Designing a Minibinder for a YorD Domain Protein

The starting design is a 63-residue minibinder that lays two helices against a bacteriophage SP-beta YorD domain-containing protein from Bacillus.

Target sequence: MIQVYRYDENFIFVEPVPIEEPGEDGKYVIPENCTTIQPPSFIKPMFHPEEQKWSEVATQAEKDEILKQVEKGRVLSPLDELKFQNAQIMVQLAEAQNLIESQSKMIADLLLRLAEGGEA

Starting design: MLEERFEAAKRELREMLEIYRALRRSRSPSATVAAILFWEAYNEFWERIRELERRLEEERRRQ

This is the structural model for those sequences.
């Protein structure tokens, strides 16, 4: 699967768009007003089709207001925080499960080697 | 199963996307701060889904 990035009629970033499966020819069909170029962590990312890149177009007033909110420690709603934390936990769980599987295979190999040596 | 973990991760990605959309539609400065922070976590999670997909594809080729 791939992810593309939708922009509006003014080329302002709107949302990511995951595309789970390619079309019948094995090629992904990219929707209109989407790019494969990931926007940086900008306040107001604007896409430039001729340059194939994003730029920050937030005004200084918008930037100053964002900085003010960061300094005040503004937070997500409790529900959004729980969904954010749940997503982070899912990532960590997947990594831990992969580690446990890898360790189990190493332990099994060590036990087999010990059993072979013990018979001799 | 790796396949079950991949499908569960895709469902979680869709939930994260709904949160991101709501934050961007709000237009409030606090929602914008939250969207910026969430974007970094969203992209990290996306990369993990890509890794799960690569592992699943590799496992299928070995079988």
């Amino acid at each position: 699967m791939i992810q593309v990035y939708r922009y509006d009629e003014n080329f302002i970033f709107v949302e990511p768009v995951p595309i789970e499966e390619p079309g019948e020819d094995g090629k992904y069909v990219i929707p209109e007003n989407c790019t494969t170029i990931q926007p940086p962590s900008f306040i107001k990312p604007m896409f430039h089709p001729e340059e194939q890149k994003w730029s920050e177009v937030a005004t200084q007033a918008e930037k100053d207001e964002i900085l003010k909110q960061v300094e005040k420690g503004r937070v997500l709603s409790p529900l959004d925080e729980l969904k954010f934390q749940n997503a982070q936990i899912m990532v960590q769980l997947a990594e831990a499960q992969n580690l446990i599987e890898s360790q189990s295979k190493m332990i099994a190999d060590l036990l087999l080697r010990l059993a072979e040596g013990g018979e001799a | 199963m790796l396949e079950e973990r991949f499908e569960a991760a895709k469902r979680e990605l869709r939930e994260m996307l709904e949160i991101y959309r709501a934050l961007r539609r709000s237009r409030s400065p606090s929602a914008t701060v939250a969207a910026i922070l969430f974007w970094e976590a969203y992209n990290e999670f996306w990369e993990r889904i890509r890794e799960l997909e690569r592992r699943l594809e590799e496992e299928r080729r070995r079988q």

Helix 1 crosses the target strand bearing Pro16 and Pro18 and forms salt bridges with target Glu15 and Glu20. Helix 2 runs from the target helix around Ile66, past the loop spanning Pro39 to Ile43, to the target's N terminus. All structures and binding effects here are predicted by computation, and none has been measured.

1. Problem: What does I19N, a polar substitution in helix 1, do? Solution: Predicted binding is essentially unchanged. Ile19 only grazes target Lys83, and asparagine brushes target Lys83 and Asn86, so there seems to be little to lose at this edge. The starting sequence remains the working design.

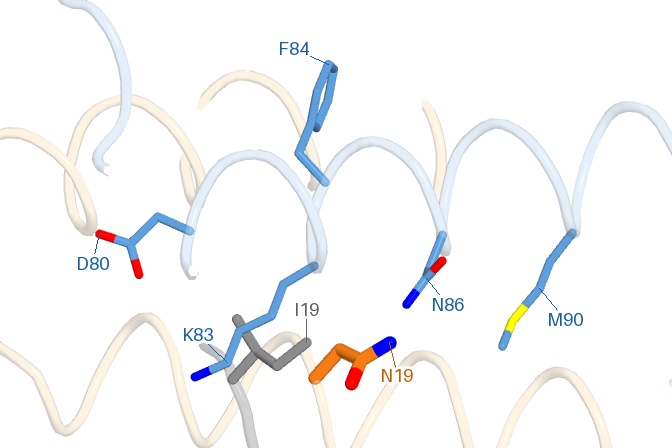
I19N near target Lys83 and Asn86, with the old side chain gray, the new one orange and target residues blue. The close-ups each come from a single predicted structure, whose polar contacts are dashed; a bond that most other predictions lack is treated as absent in the text.

2. Problem: How does R21Y in helix 1 fare? Solution: Predicted affinity is lower, and the variant is dropped. Arg21 lies against target Glu15 and forms a salt bridge that neutral tyrosine cannot make. That loss is a plausible cause, though the variant cannot be placed reliably on the target.

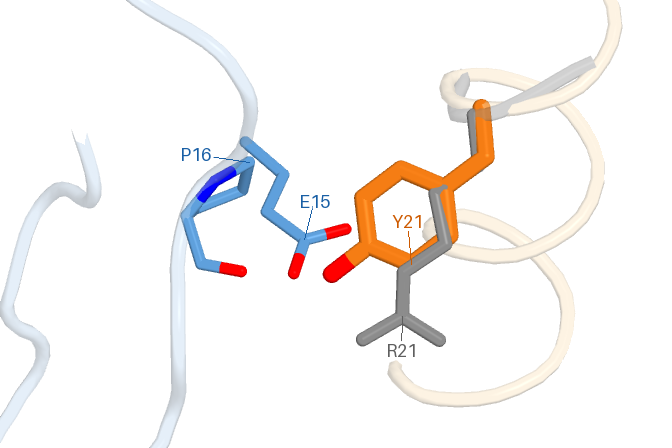
R21Y laid onto the earlier design's pose, beside target Glu15 and Pro16.

3. Problem: What follows from E12M/I36R/I49M, which alters both helices? Solution: The variant is less likely to bind, by the model, and is set aside. Met12 skims target Met90 and Leu93, Arg36 still meets target Ile43, and Met49 settles against target Met1. However, the binder shifts, and its Tyr20 leaves target Phe13. The shift may matter, but no single mutation can be blamed.

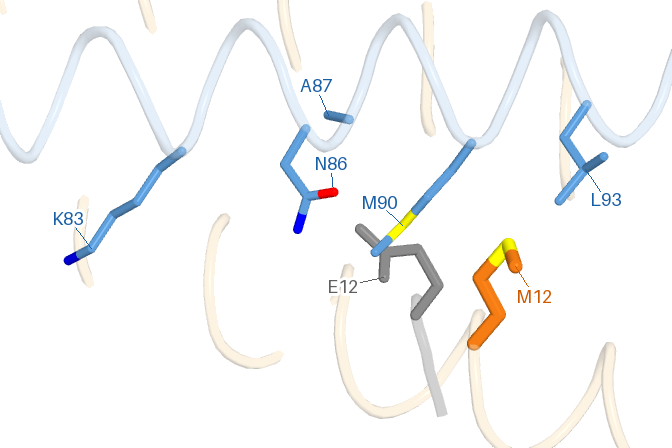
E12M near target Met90 and Leu93.

4. Problem: Each mutation in E12D/V33I/Y42F is conservative; what is their sum? Solution: The combination is predicted to be deleterious and is not kept. Asp12 grazes target Met90, and Ile33 retains target Ile66. In helix 2, Phe42 still rests on target Gln3 and Pro16 but lacks the hydroxyl that hydrogen-bonds to Gln3, a likely cost that this variant does not isolate.

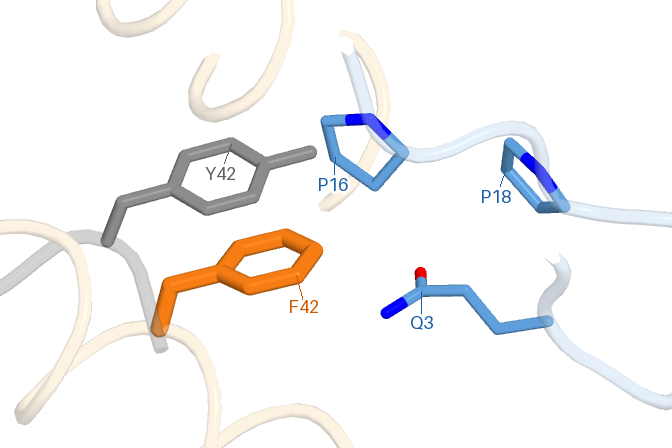
Y42F beside target Gln3, Pro16 and Pro18.

5. Problem: What happens when W46F puts a smaller ring on helix 2? Solution: Predicted affinity is higher, and this becomes the working design. Phenylalanine covers target Met1, Ile2 and Gln3, as tryptophan does. Binder Asn43 gains a hydrogen bond to target Gln3, while binder Phe6 leaves target Met1. The smaller ring may let its neighbors fit more closely.

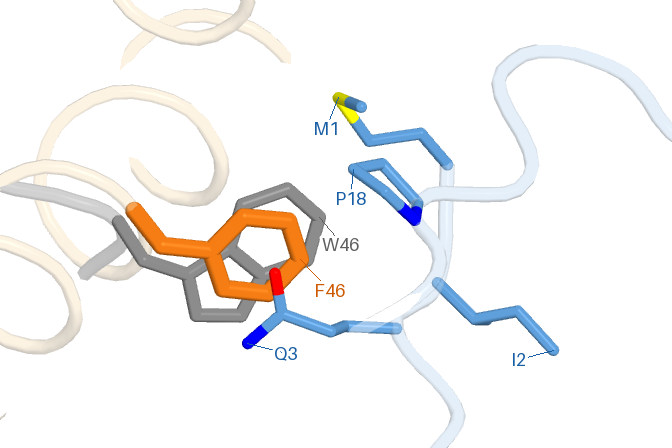
W46F against target Met1, Ile2 and Gln3.

6. Problem: Does R14H in helix 1 matter? Solution: It is predicted to be neutral, and the working design stands. The salt bridge to target Glu20 gives way to a hydrogen bond, suggesting that a full positive charge is dispensable here.

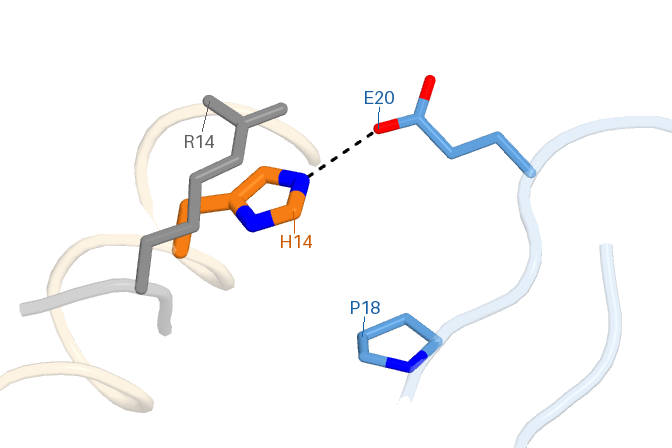
R14H beside target Pro18 and Glu20.

7. Problem: What comes of L13Y, which adds a ring and a hydroxyl to helix 1? Solution: Predicted binding is improved, and the mutation is carried forward. Tyrosine keeps leucine's contact with target Pro18, reaches target Met1 and hydrogen-bonds to target Gln3. It appears to suit a patch where nonpolar side chains adjoin an amide.

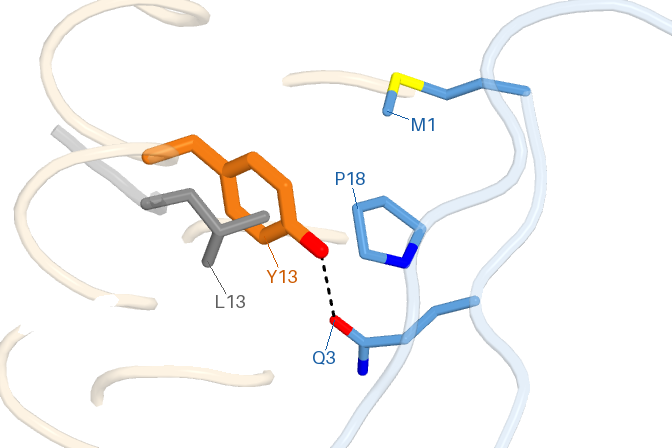
L13Y among target Met1, Gln3 and Pro18.

8. Problem: How does the interface respond to I19T/L37E/W39Y? Solution: Predicted binding is reduced, so the working design stays. Thr19 loses target Lys83, and charged Glu37 gives up leucine's contact with target Phe84. Tyr39 keeps target Phe13 and Pro39, including the backbone hydrogen bond, but lacks tryptophan's reach to Tyr5, Pro16 and Ser41. Lost packing probably explains the result, with each mutation's share unknown.

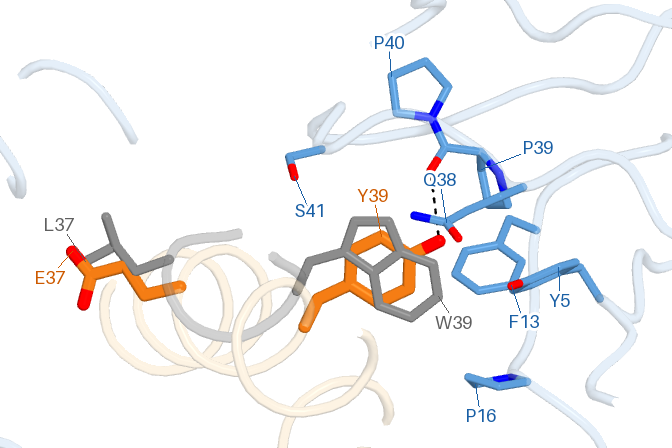
W39Y and L37E, with target Tyr5, Phe13, Pro16 and the loop around Pro39.

9. Problem: What would you expect from I49V/E51R in helix 2? Solution: By the model, the variant is more likely to bind, and both mutations are adopted. Val49, like isoleucine, only brushes target Met1, and Arg51 grazes target Asn98 where glutamate has no lasting partner. Small gains and losses occur elsewhere, and the contacts offer no clear explanation.

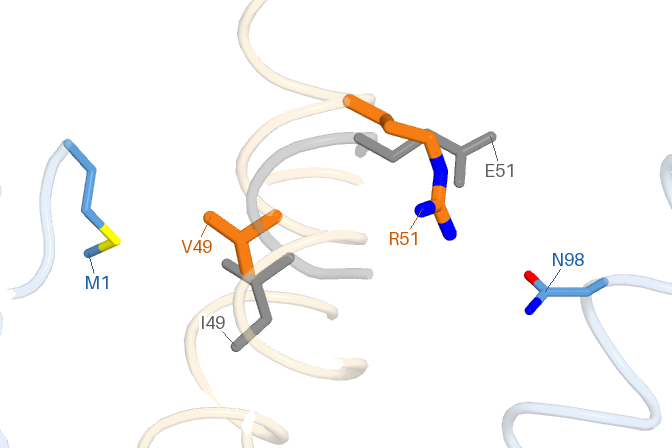
I49V and E51R with target Met1 and Asn98.

10. Problem: Where does P29A/V33L/R55L, spanning helix 2, lead? Solution: The set is predicted to be beneficial and joins the working design. Ala29 keeps proline's contacts with target Glu65 and Gln69. Leu33 trades target Ile66 for Gln69 while retaining Val70 and Arg74. Leu55 gives up a salt bridge to target Glu101 but removes a positive charge near target Lys105. Repacking or relieved repulsion could each contribute.

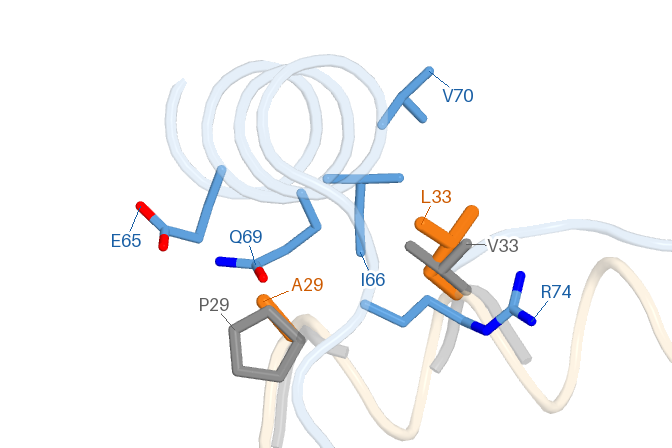
V33L and P29A along target Glu65, Ile66, Gln69, Val70 and Arg74.

11. Problem: What is the effect of Y13W/R25S/E53I? Solution: Predicted affinity is far lower, and the variant is discarded. Its placement is too uncertain to describe new contacts. In the working design, Tyr13 hydrogen-bonds to target Gln3, Arg25 pairs with target Glu15, and Glu53 bonds to the backbone of target Met1. Removing these polar groups together may be the cause.

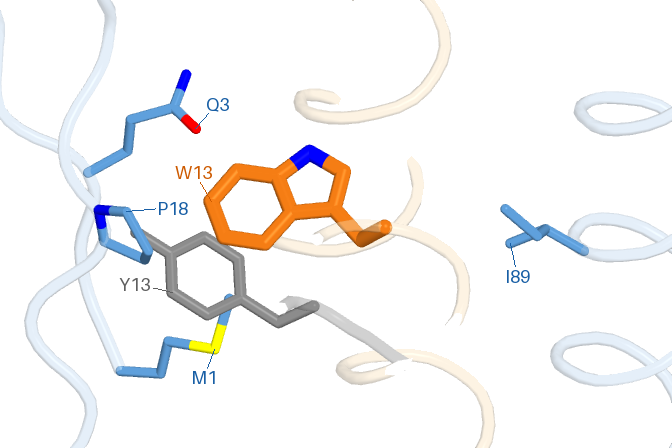
Y13W with target Met1, Gln3, Pro18 and Ile89.

12. Problem: L17I swaps isomers in helix 1; what results? Solution: Predicted binding is greatly reduced, so Leu17 stays. Leucine touches target Pro16 and Pro18, whereas isoleucine reaches only Pro18. Elsewhere, binder Arg25 loses its salt bridge to target Glu15, although binder Lys10 gains one to Glu20. Branching next to the backbone may fit this strand poorly.

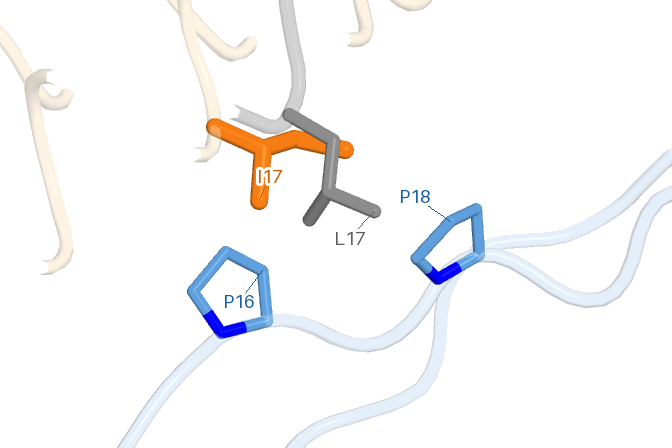
L17I beside target Pro16 and Pro18.

13. Problem: How does helix 2 take I36V/Y42K/F46I? Solution: The model makes this variant far less likely to bind, and it is dropped. No dependable pose emerges. The replaced Ile36 sits against target Phe42 and Ile43, while binder Tyr42 and Phe46 flank target Gln3. Shrinking the first and removing both rings plausibly strips away central packing.

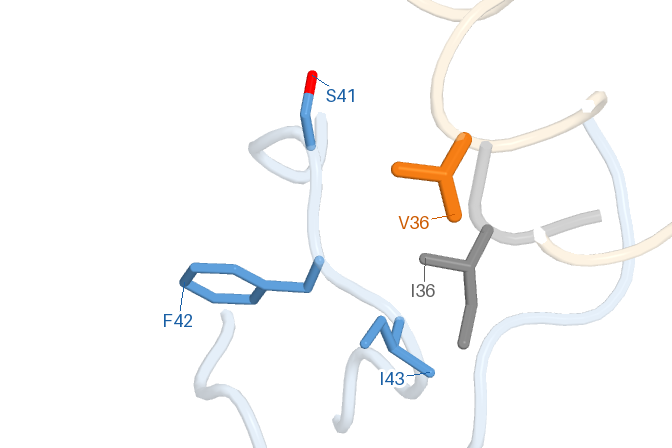
I36V with target Ser41, Phe42 and Ile43.

14. Problem: What about N43S, one polar residue for another in helix 2? Solution: It is predicted to be strongly deleterious, and Asn43 is retained. Asparagine hydrogen-bonds to target Gln3 and Gln38, while serine scarcely reaches Gln38. Binder Ile36 and Trp39 also lose contacts, suggesting that the longer amide helps seat this stretch of helix.

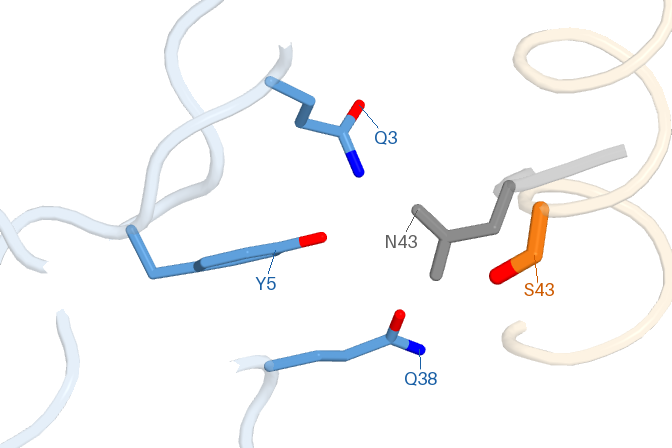
N43S near target Gln3, Tyr5 and Gln38.

15. Problem: Which way does I19E/I36N/R50Y go? Solution: Predicted affinity is lower, and none of it is kept. Asn36 adds hydrogen bonds to target Ser41 and the Phe42 backbone, but Glu19 leaves target Lys83, and Tyr50 lacks arginine's bond to the target Met1 backbone. The binder shifts, and its Arg24 moves from the target loop to Phe13 and Val14. The new bonds apparently do not offset the losses.

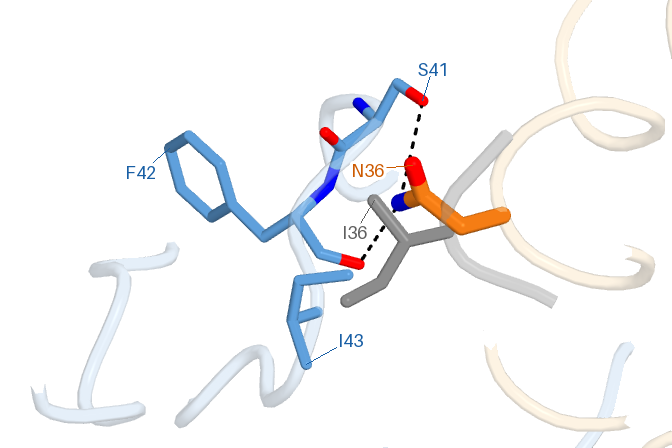
I36N beside target Ser41, Phe42 and Ile43.

16. Problem: What does a nonpolar ring, R14F, do in helix 1? Solution: Predicted binding is about unchanged, and Arg14 stays. Phenylalanine lies against target Pro18 and Glu20, and binder Lys10 takes over the salt bridge to Glu20, which may compensate.

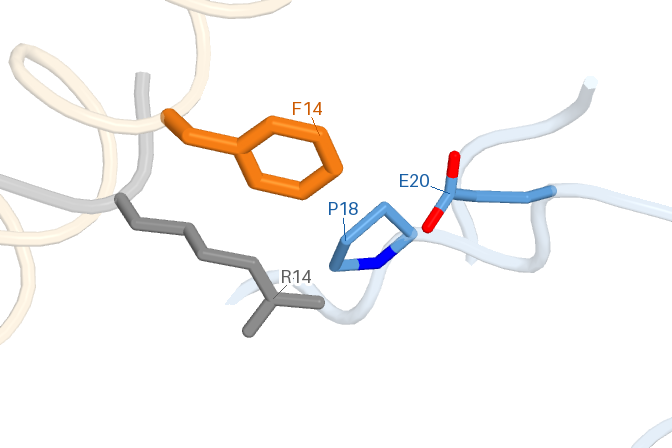
R14F against target Pro18 and Glu20.

17. Problem: How does L17W compare with the working design? Solution: The mutation is predicted to be neutral and is not adopted. Tryptophan keeps target Pro18 and replaces leucine's packing against Pro16 with a hydrogen bond to its backbone. Taken with L17I, this suggests that engaging Pro16 matters more than side-chain size.

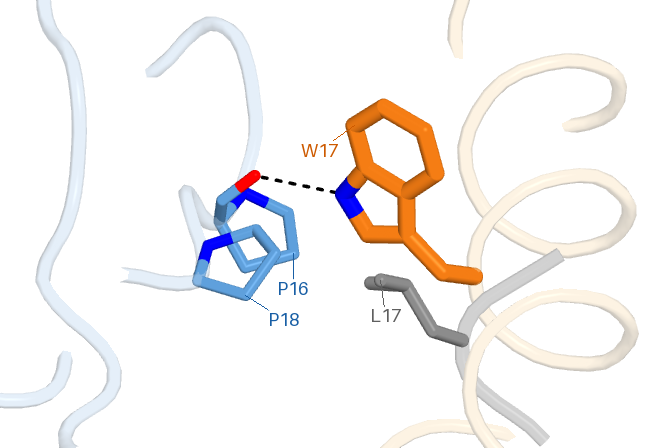
L17W beside target Pro16 and Pro18.

18. Problem: What happens when A29L/T32W enlarges the start of helix 2? Solution: Predicted binding is reduced, and the working design stands. Leu29 adds contact with target Ile66, while Trp32 leaves Ile66 to lie against target Ile43 and bond to its backbone. Binder Arg24 loses its bonds to that loop, so tryptophan may be displacing it, though neither mutation is tested alone.

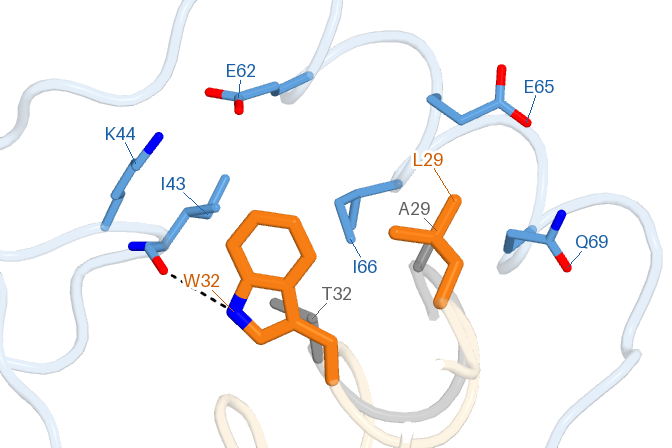
A29L and T32W near target Ile43, Glu65, Ile66 and Gln69.

The best design overall is variant 10, which carries L13Y/P29A/V33L/W46F/I49V/E51R/R55L. Its predicted affinity is far higher than the starting design's, and its interface is modelled with confidence.

Final design: MLEERFEAAKREYREMLEIYRALRRSRSASATLAAILFWEAYNEFFERVRRLERLLEEERRRQ

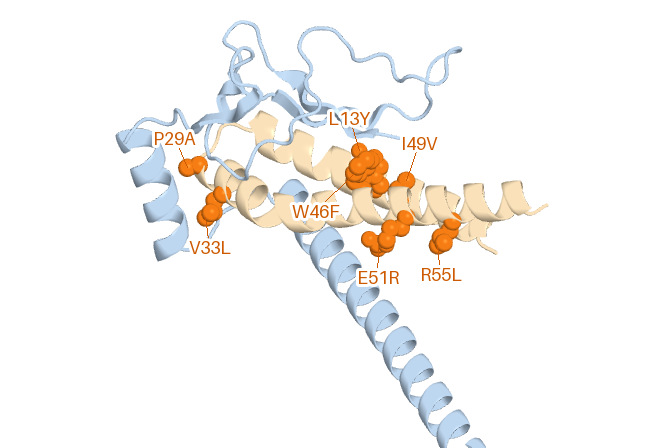
The final complex, with the target pale blue, the binder pale orange and side chains that differ from the start as orange spheres.

What, then, does this target want? Around its Met1 and Gln3, the predictions favor aromatic packing combined with hydrogen bonds: tyrosine at binder position 13, phenylalanine at 46, asparagine at 43 and probably tyrosine at 42. Over target Pro16 and Pro18, they favor leucine at binder position 17 and tolerate tryptophan. Target Glu15 appears to prefer arginine at binder position 21, whereas position 14, opposite target Glu20, accepts histidine or phenylalanine.

Combined mutations give less certain support for binder Trp39 and Ile36 against the target loop from Pro39 to Ile43, with binder Arg24 bonded to its backbone. In the final model, binder Ala29 and Leu33 meet the target helix around Gln69, while binder Met16, Phe38 and Phe45 give nonpolar cover to the target helix from Phe84 to Val91. The predictions argue against isoleucine at binder position 17, serine at 43 and tyrosine at 21 and, more tentatively, against removing the central rings or adding contacts that shift the binder's pose.